# Designing a minibinder for a PemK/MazF family toxin

The target is a type II toxin-antitoxin system PemK/MazF family toxin from Rhodobacterales.

Target sequence: MALKYHPKQGTLVLVHFDRAFKQPEMVKSRPCIVISKRIKQRPNLVTVVPLSTTPPDPVMPYHCEIEIDLDLPPRWRAKTCWVKGDMIYSLSFERVNLFNLGRGEDGRRRYQTSTISQDSFDKVQNCVRAALDL

Starting binder sequence: DPFRPLGLTPRDLREAERLVNNGALLSEIRRVARRALPPNPSVTEDDVDDAIEDAVEASADDWQ

The predicted pose of the binder on its target:
Amino acid sequence: MALKYHPKQGTLVLVHFDRAFKQPEMVKSRPCIVISKRIKQRPNLVTVVPLSTTPPDPVMPYHCEIEIDLDLPPRWRAKTCWVKGDMIYSLSFERVNLFNLGRGEDGRRRYQTSTISQDSFDKVQNCVRAALDL
Amino acid sequence: DPFRPLGLTPRDLREAERLVNNGALLSEIRRVARRALPPNPSVTEDDVDDAIEDAVEASADDWQ
């Protein structure tokens, strides 16, 4: 289900990159971290950076490794992953899903809305600052 | 095929699959997949949303 509300900073999301995106841009579906806060005057817009399980070579100041201590679908589980702080995307909610955790005992769909740790999110913000020379 | 249980026509099934594979907006995929609802009373909005989420996940590469 596409986003209805702006997630908290540090929420993990699955992003659908349109075929209009071409390498070296992100393509296809990719786990990302929400780095933006909600702006009332700019509805339905979220800014993210992507994740990778492959270490970059070389590692640059805009890369960081973070721990993921959140329940995710088996396909997307990783204990750690790399953030690409140079790949910053402002996207419509219509390209973005929360991760689906299946249905609970009450039959309601559950979504992962918890955030990465503050220590991890600080690393993400620092990677973005490094990428933008801020 | 996550869309097959919805009972879409073969044309609509192919269109829904094409939209997912092309990375179309989720609202556009949903518009096509919802065509199952009027003709199939056993299909719910939740079934449509489940099919879309399953298809999106199946179309993704293993992340690296």

All structures and binding changes here are computed predictions, not measurements.

## Trial 1: L25S and S27R

Q: After the L25S and S27R mutations, does predicted binding go down?

A: No, it goes up, and this variant becomes the reference. The starting binder has no reliable placement on the target. Now its loop residue Ser25 grazes the target's His16 and Asp18, while Arg27 in helix 2 forms a salt bridge with the target's Glu94. That charge pair may anchor the binder, though neither mutation is tested alone.

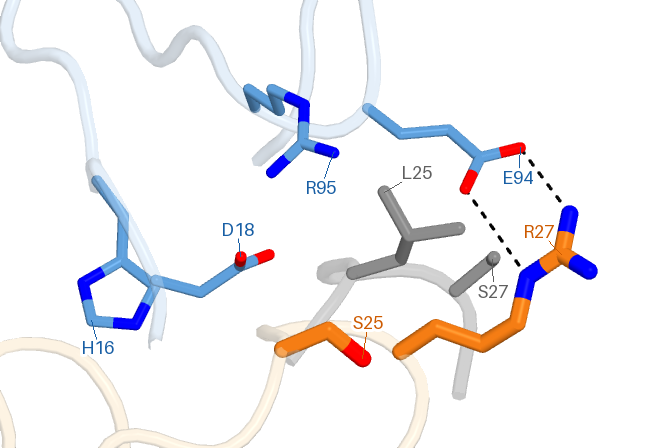
L25S and S27R near the target's His16, Asp18, Glu94 and Arg95, with old side chains gray, new ones orange and target residues blue. Here and below, any dashes link polar atoms that lie close in one sampled model; a bond that most other predictions lack is treated as absent in the text.

## Trial 2: V56T

Q: Does V56T make the binder bind better in the model?

A: No, it is predicted to bind worse. Val56 in helix 3 rests against the target's His16, whereas the threonine variant cannot be placed with confidence. Threonine is similar in shape but trades a methyl for a hydroxyl, suggesting that this spot prefers a nonpolar surface.

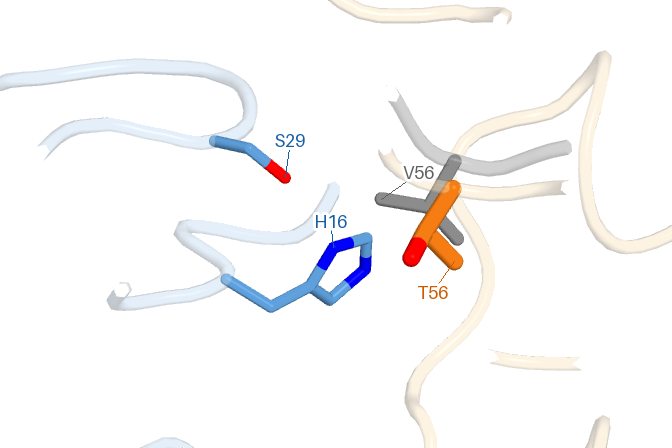
V56T beside the target's His16 and Ser29.

## Trial 3: E28T and E57Y

Q: Does the E28T/E57Y variant gain or lose predicted affinity?

A: It loses a great deal. In the reference, Glu28 in helix 2 pairs with the target's Arg19. Glu57 in helix 3 lies against the target's Leu14, Arg75 and Trp76, hydrogen bonding to the latter two. The variant has no dependable pose; the lost charge pair, tyrosine's bulk or both could be responsible.

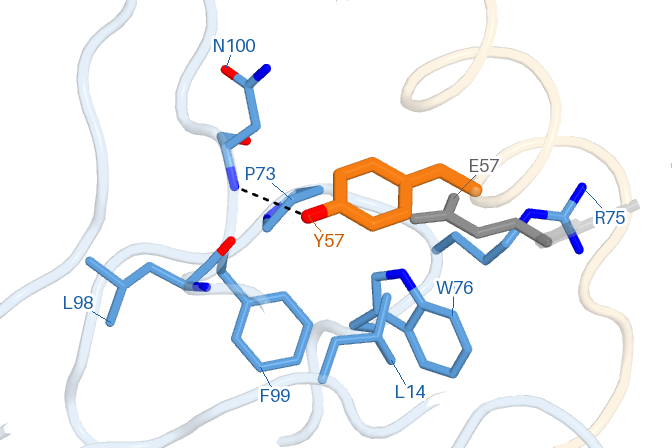
E57Y among target residues including Leu14, Arg75 and Trp76.

## Trial 4: V56L and Q64R

Q: Does predicted binding fall after V56L and Q64R?

A: No, it stays about level, and the reference is kept. Leu56 meets the target's His16 as valine did, preserving a nonpolar contact. At the binder's C-terminus, Arg64 retains glutamine's backbone hydrogen bonds to the target's Arg30 and Ser52, which need not depend on the side chain.

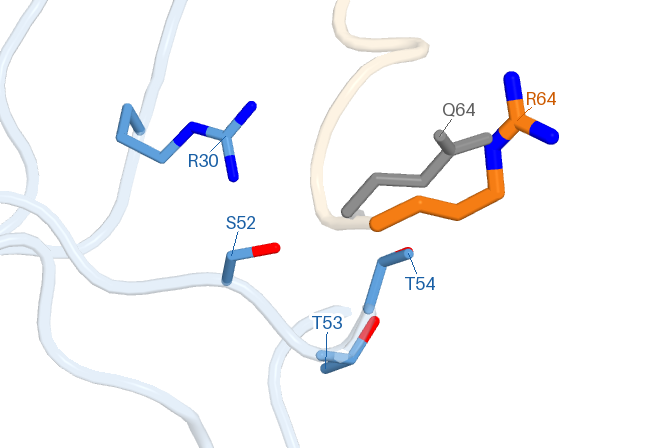
Q64R near the target's Arg30, Ser52, Thr53 and Thr54.

## Trial 5: S25R, W63S and Q64Y

Q: Do S25R, W63S and Q64Y improve modelled binding?

A: No, it is far worse, and no pose is reliable. In the reference, Trp63 in the binder's tail nestles among the target's Pro31, Leu51, Ser52, Thr53, Trp76 and Cys81, with hydrogen bonds to Thr53 and Trp76. Serine cannot fill that space, a likely cause. However, Ser25's light touch and Gln64's backbone bonds may also be disturbed.

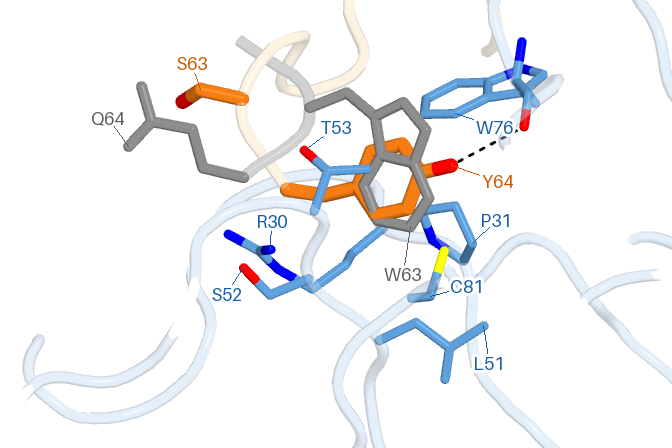
W63S and Q64Y with target residues including Pro31, Leu51, Trp76 and Cys81.

## Trial 6: E28R, V56I and A58E

Q: Is affinity expected to rise or fall with E28R, V56I and A58E?

A: It is expected to fall sharply, and the placement becomes uncertain. The binder's Glu28 pairs with the target's Arg19, so an arginine there could turn attraction into repulsion. The variant also enlarges Val56, against the target's His16, and Ala58, which brushes the target's Arg75 from helix 3. Their effects cannot be separated.

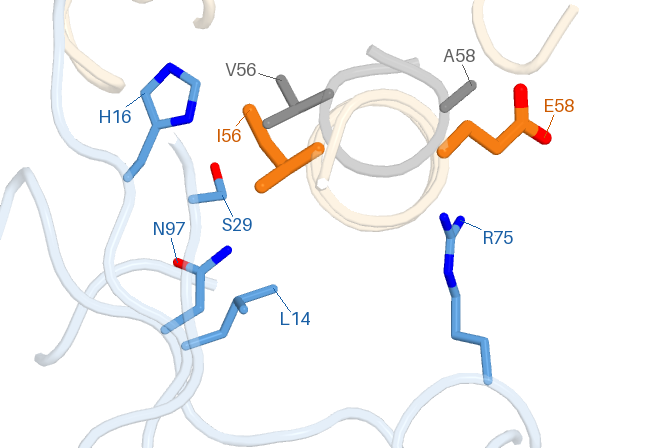
V56I and A58E near target residues including His16, Ser29 and Arg75.

## Trial 7: A24S, D47E and V56A

Q: After A24S, D47E and V56A, does predicted binding decline?

A: Yes, steeply, leaving no trustworthy pose. In the reference, loop residue Ala24 makes a backbone hydrogen bond to the target's His16, and Asp47 in helix 3 has no consistent contact. Shrinking Val56 may remove packing against that same histidine, but the other mutations could contribute.

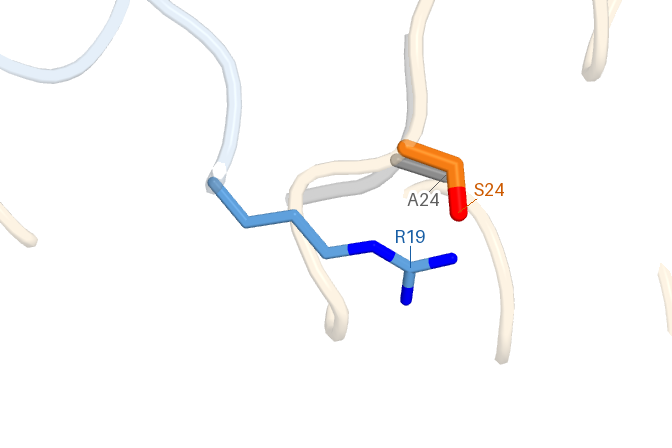
A24S near the target's Arg19, with the variant overlaid on the reference's pose.

## Trial 8: E57D

Q: Does E57D strengthen binding in the model?

A: No, predicted binding is about the same, so the reference stands. The binder's Asp57 keeps the hydrogen bonds to the target's Arg75 and Trp76 and still rests on Trp76. It gives up packing against Leu14 and Arg75, so glutamate's extra reach appears dispensable.

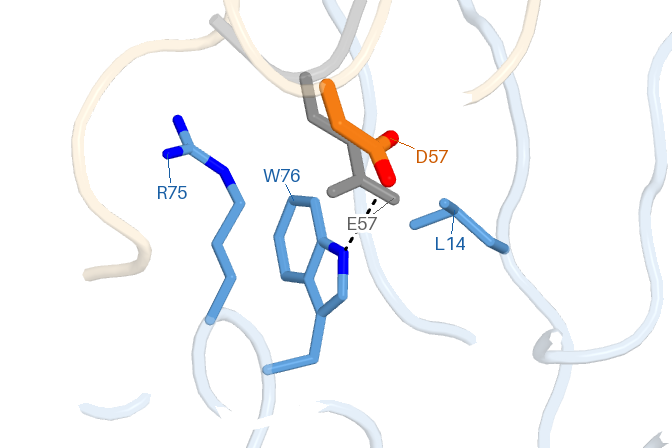
E57D beside the target's Leu14, Arg75 and Trp76.

## Trial 9: E57S

Q: Does the E57S variant gain or lose predicted affinity?

A: It gains, and becomes the reference. The binder's Ser57 sits against the target's Arg75 and Trp76, without glutamate's hydrogen bonds or its contact with Leu14. The contacts alone do not explain the gain. Since aspartate brought no benefit, this partly nonpolar site may prefer a residue that is both small and uncharged.

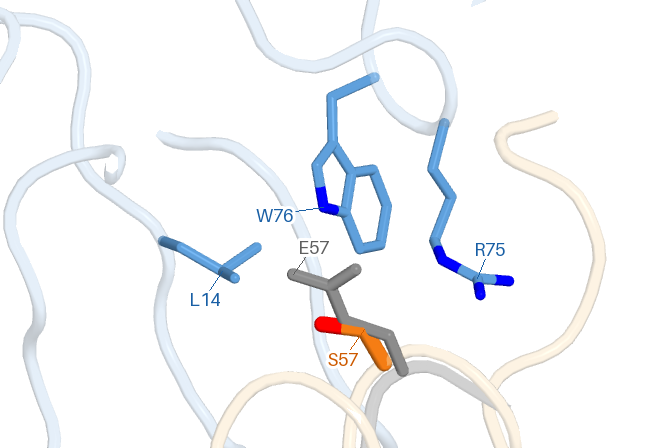
E57S beside the target's Leu14, Arg75 and Trp76.

## Trial 10: L26K and D49E

Q: Do L26K and D49E lower predicted binding?

A: Yes, by a wide margin, with no convincing pose. In the reference, Leu26 in helix 2 leans on the target's His16, while Asp49 in helix 3 only skims the target's Met1 and Arg109. Putting a charge into a nonpolar contact is the more drastic change, though D49E cannot be cleared.

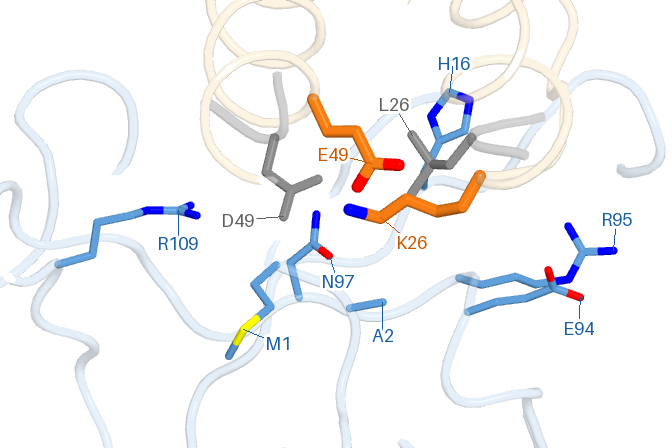
L26K and D49E overlaid on the reference's pose, near target residues including Met1, His16, Arg95 and Arg109.

## Trial 11: S25Q, L26R and E53R

Q: Is the binder predicted to bind better with S25Q, L26R and E53R?

A: No, the prediction is far worse, and the pose is unresolved. In the reference, Ser25 touches the target's Asp18, Leu26 meets its His16, and Glu53 in helix 3 hydrogen bonds to its Met1 backbone. Added positive charge may suit this arginine-rich target poorly, but no mutation is isolated.

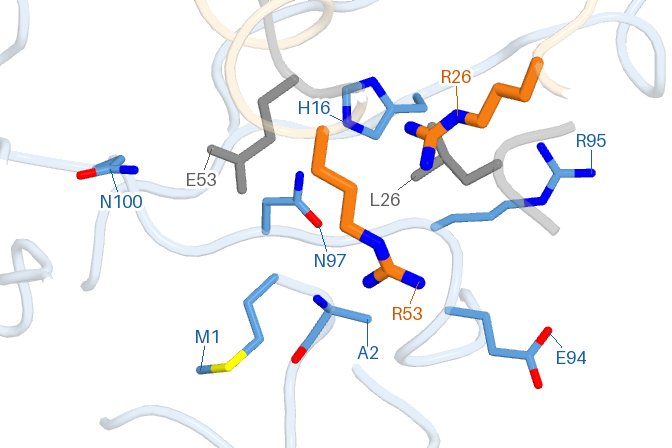
L26R and E53R near target residues including Met1, His16, Arg95 and Asn100.

## Trial 12: L26H and V56A

Q: Does modelled affinity rise or fall with L26H and V56A?

A: It falls heavily, and the binder has no settled position. Its Leu26 and Val56 both press against the target's His16 in the reference. Making one more polar and the other smaller plausibly strips nonpolar cover from that ring.

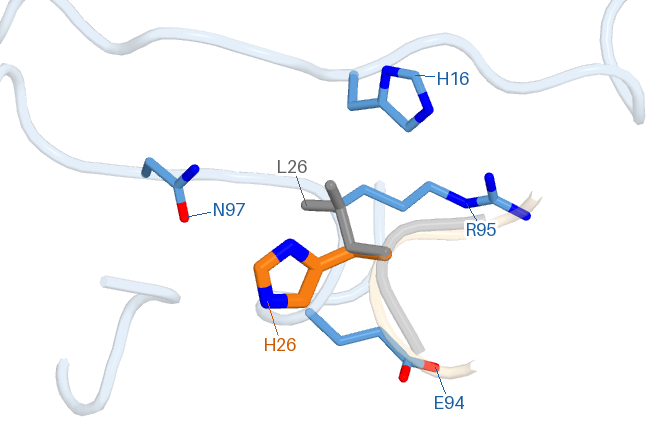
L26H overlaid on the reference's pose, near the target's His16, Glu94, Arg95 and Asn97.

## Trial 13: A24V and Q64R

Q: After A24V and Q64R, does predicted binding go down?

A: Yes, greatly, and the pose is no longer credible. In the reference, Ala24 bonds through its backbone to the target's His16, while Gln64 contacts the target's Arg30, Ser52 and Thr54. Q64R was tolerated alongside V56L in an earlier background, so suspicion falls on valine, whose branching may distort the loop.

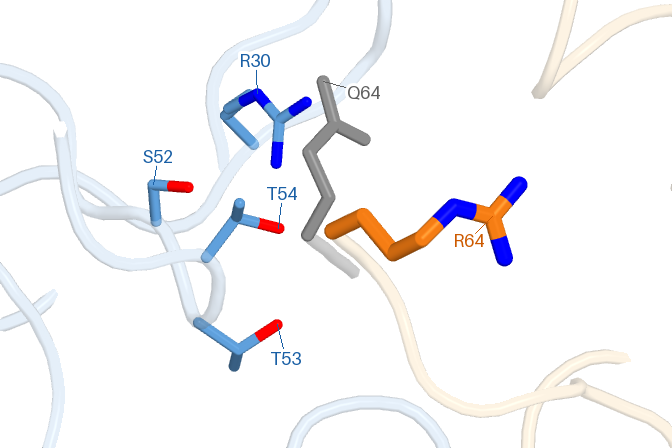
Q64R near the target's Arg30, Ser52, Thr53 and Thr54.

## Trial 14: D46G and E53F

Q: Do D46G and E53F improve predicted binding?

A: Yes, and the variant becomes the reference. The binder's Phe53 exchanges glutamate's hydrogen bond to the target's Met1 for packing against its Leu14, Pro73, Asn97, Phe99 and Asn100. An aromatic ring plausibly suits this partly hydrophobic patch, although the mutations are only tested together.

In helix 3, Gly46 replaces aspartate's salt bridge to the target's Arg109 with a backbone hydrogen bond, and neighboring Asp47 takes up the charge pairing. The binder's Ser57 also gains a hydrogen bond to the target's Trp76, and its Ala60 settles against the target's Ser29.

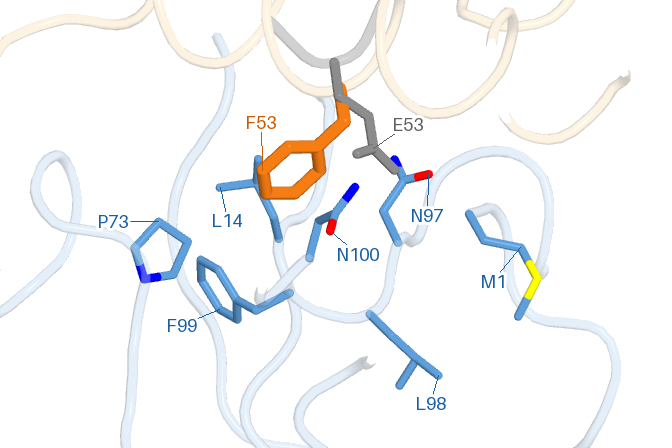
E53F among target residues including Leu14, Pro73, Asn97, Phe99 and Asn100.

## Trial 15: D50L and F53V

Q: Does the D50L/F53V variant gain or lose computed affinity?

A: It loses substantially. Leu50 in helix 3 touches the target's Asn100 and Arg109 but cannot make aspartate's hydrogen bond and salt bridge with them. Val53 reaches only Asn97 of the target patch that phenylalanine covered. The binder's Ser57 and Ala60 also lose contacts with the target's Trp76, and its Asp62 loses a salt bridge to the target's Arg75. Either mutation could be loosening the wider interface.

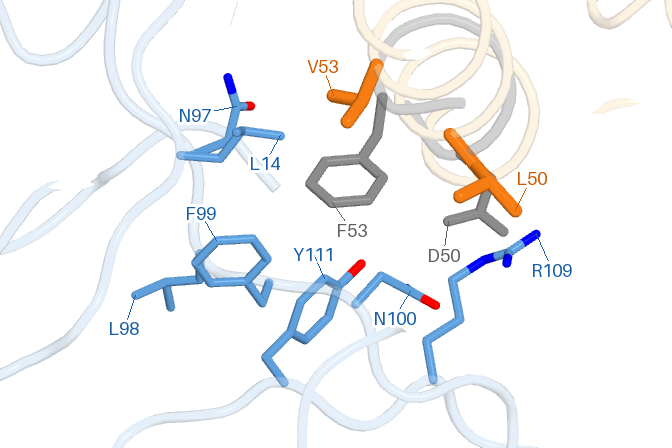
D50L and F53V near target residues including Leu14, Phe99, Asn100 and Arg109.

## Trial 16: L13R, N22E and D54N

Q: Does predicted binding drop after L13R, N22E and D54N?

A: No, it rises, and all three mutations are kept. In helix 1, Asn22 only grazed the target's Arg19, whereas Glu22 forms a salt bridge with it. The binder's Trp63 also regains a hydrogen bond to the target's Trp76 backbone. The new charge pair is a plausible cause, though Arg13 and Asn54, which like their predecessors make no lasting contact, could help indirectly.

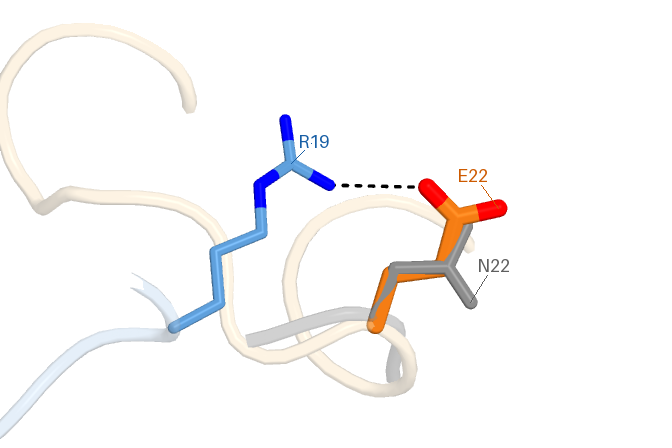
N22E beside the target's Arg19.

## The resulting design

The best design comes from trial 16 and carries L13R, N22E, L25S, S27R, D46G, E53F, D54N and E57S. Its modelled interface is confident, and its predicted binding is far better than the starting binder's.

Final binder sequence: DPFRPLGLTPRDRREAERLVNEGASLREIRRVARRALPPNPSVTEGDVDDAIFNAVSASADDWQ

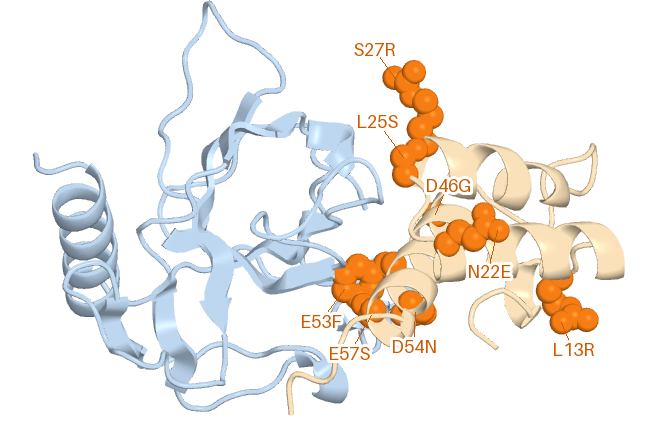
The final complex, with the target pale blue, the binder pale orange and side chains that differ from the start as orange spheres.

## What this target wants from a binder

The predictions favor large aromatic side chains at two binder positions: Phe53 against the target's Leu14, Pro73 and Phe99, and Trp63 among its Pro31, Leu51, Trp76 and Cys81. Around the target's His16, they favor leucine at binder position 26, valine or leucine at 56, and alanine at 24. Small, uncharged serine suits position 57, beside the target's Trp76.

They also favor complementary charges. The binder's Glu22 and Glu28 meet the target's Arg19, Asp47 meets Arg103 and Arg109, Asp50 meets Arg109, Asp61 meets Lys28, and Asp62 meets Arg75. The binder's Arg27 supplies a positive partner for the target's Glu94.

The predictions argue against making binder positions 26 or 56 polar, shrinking 53, 56 or 63, enlarging 24, and removing the acids at 28 or 50. Apart from V56T, these warnings rest on combined mutations, so each individual cause remains an inference.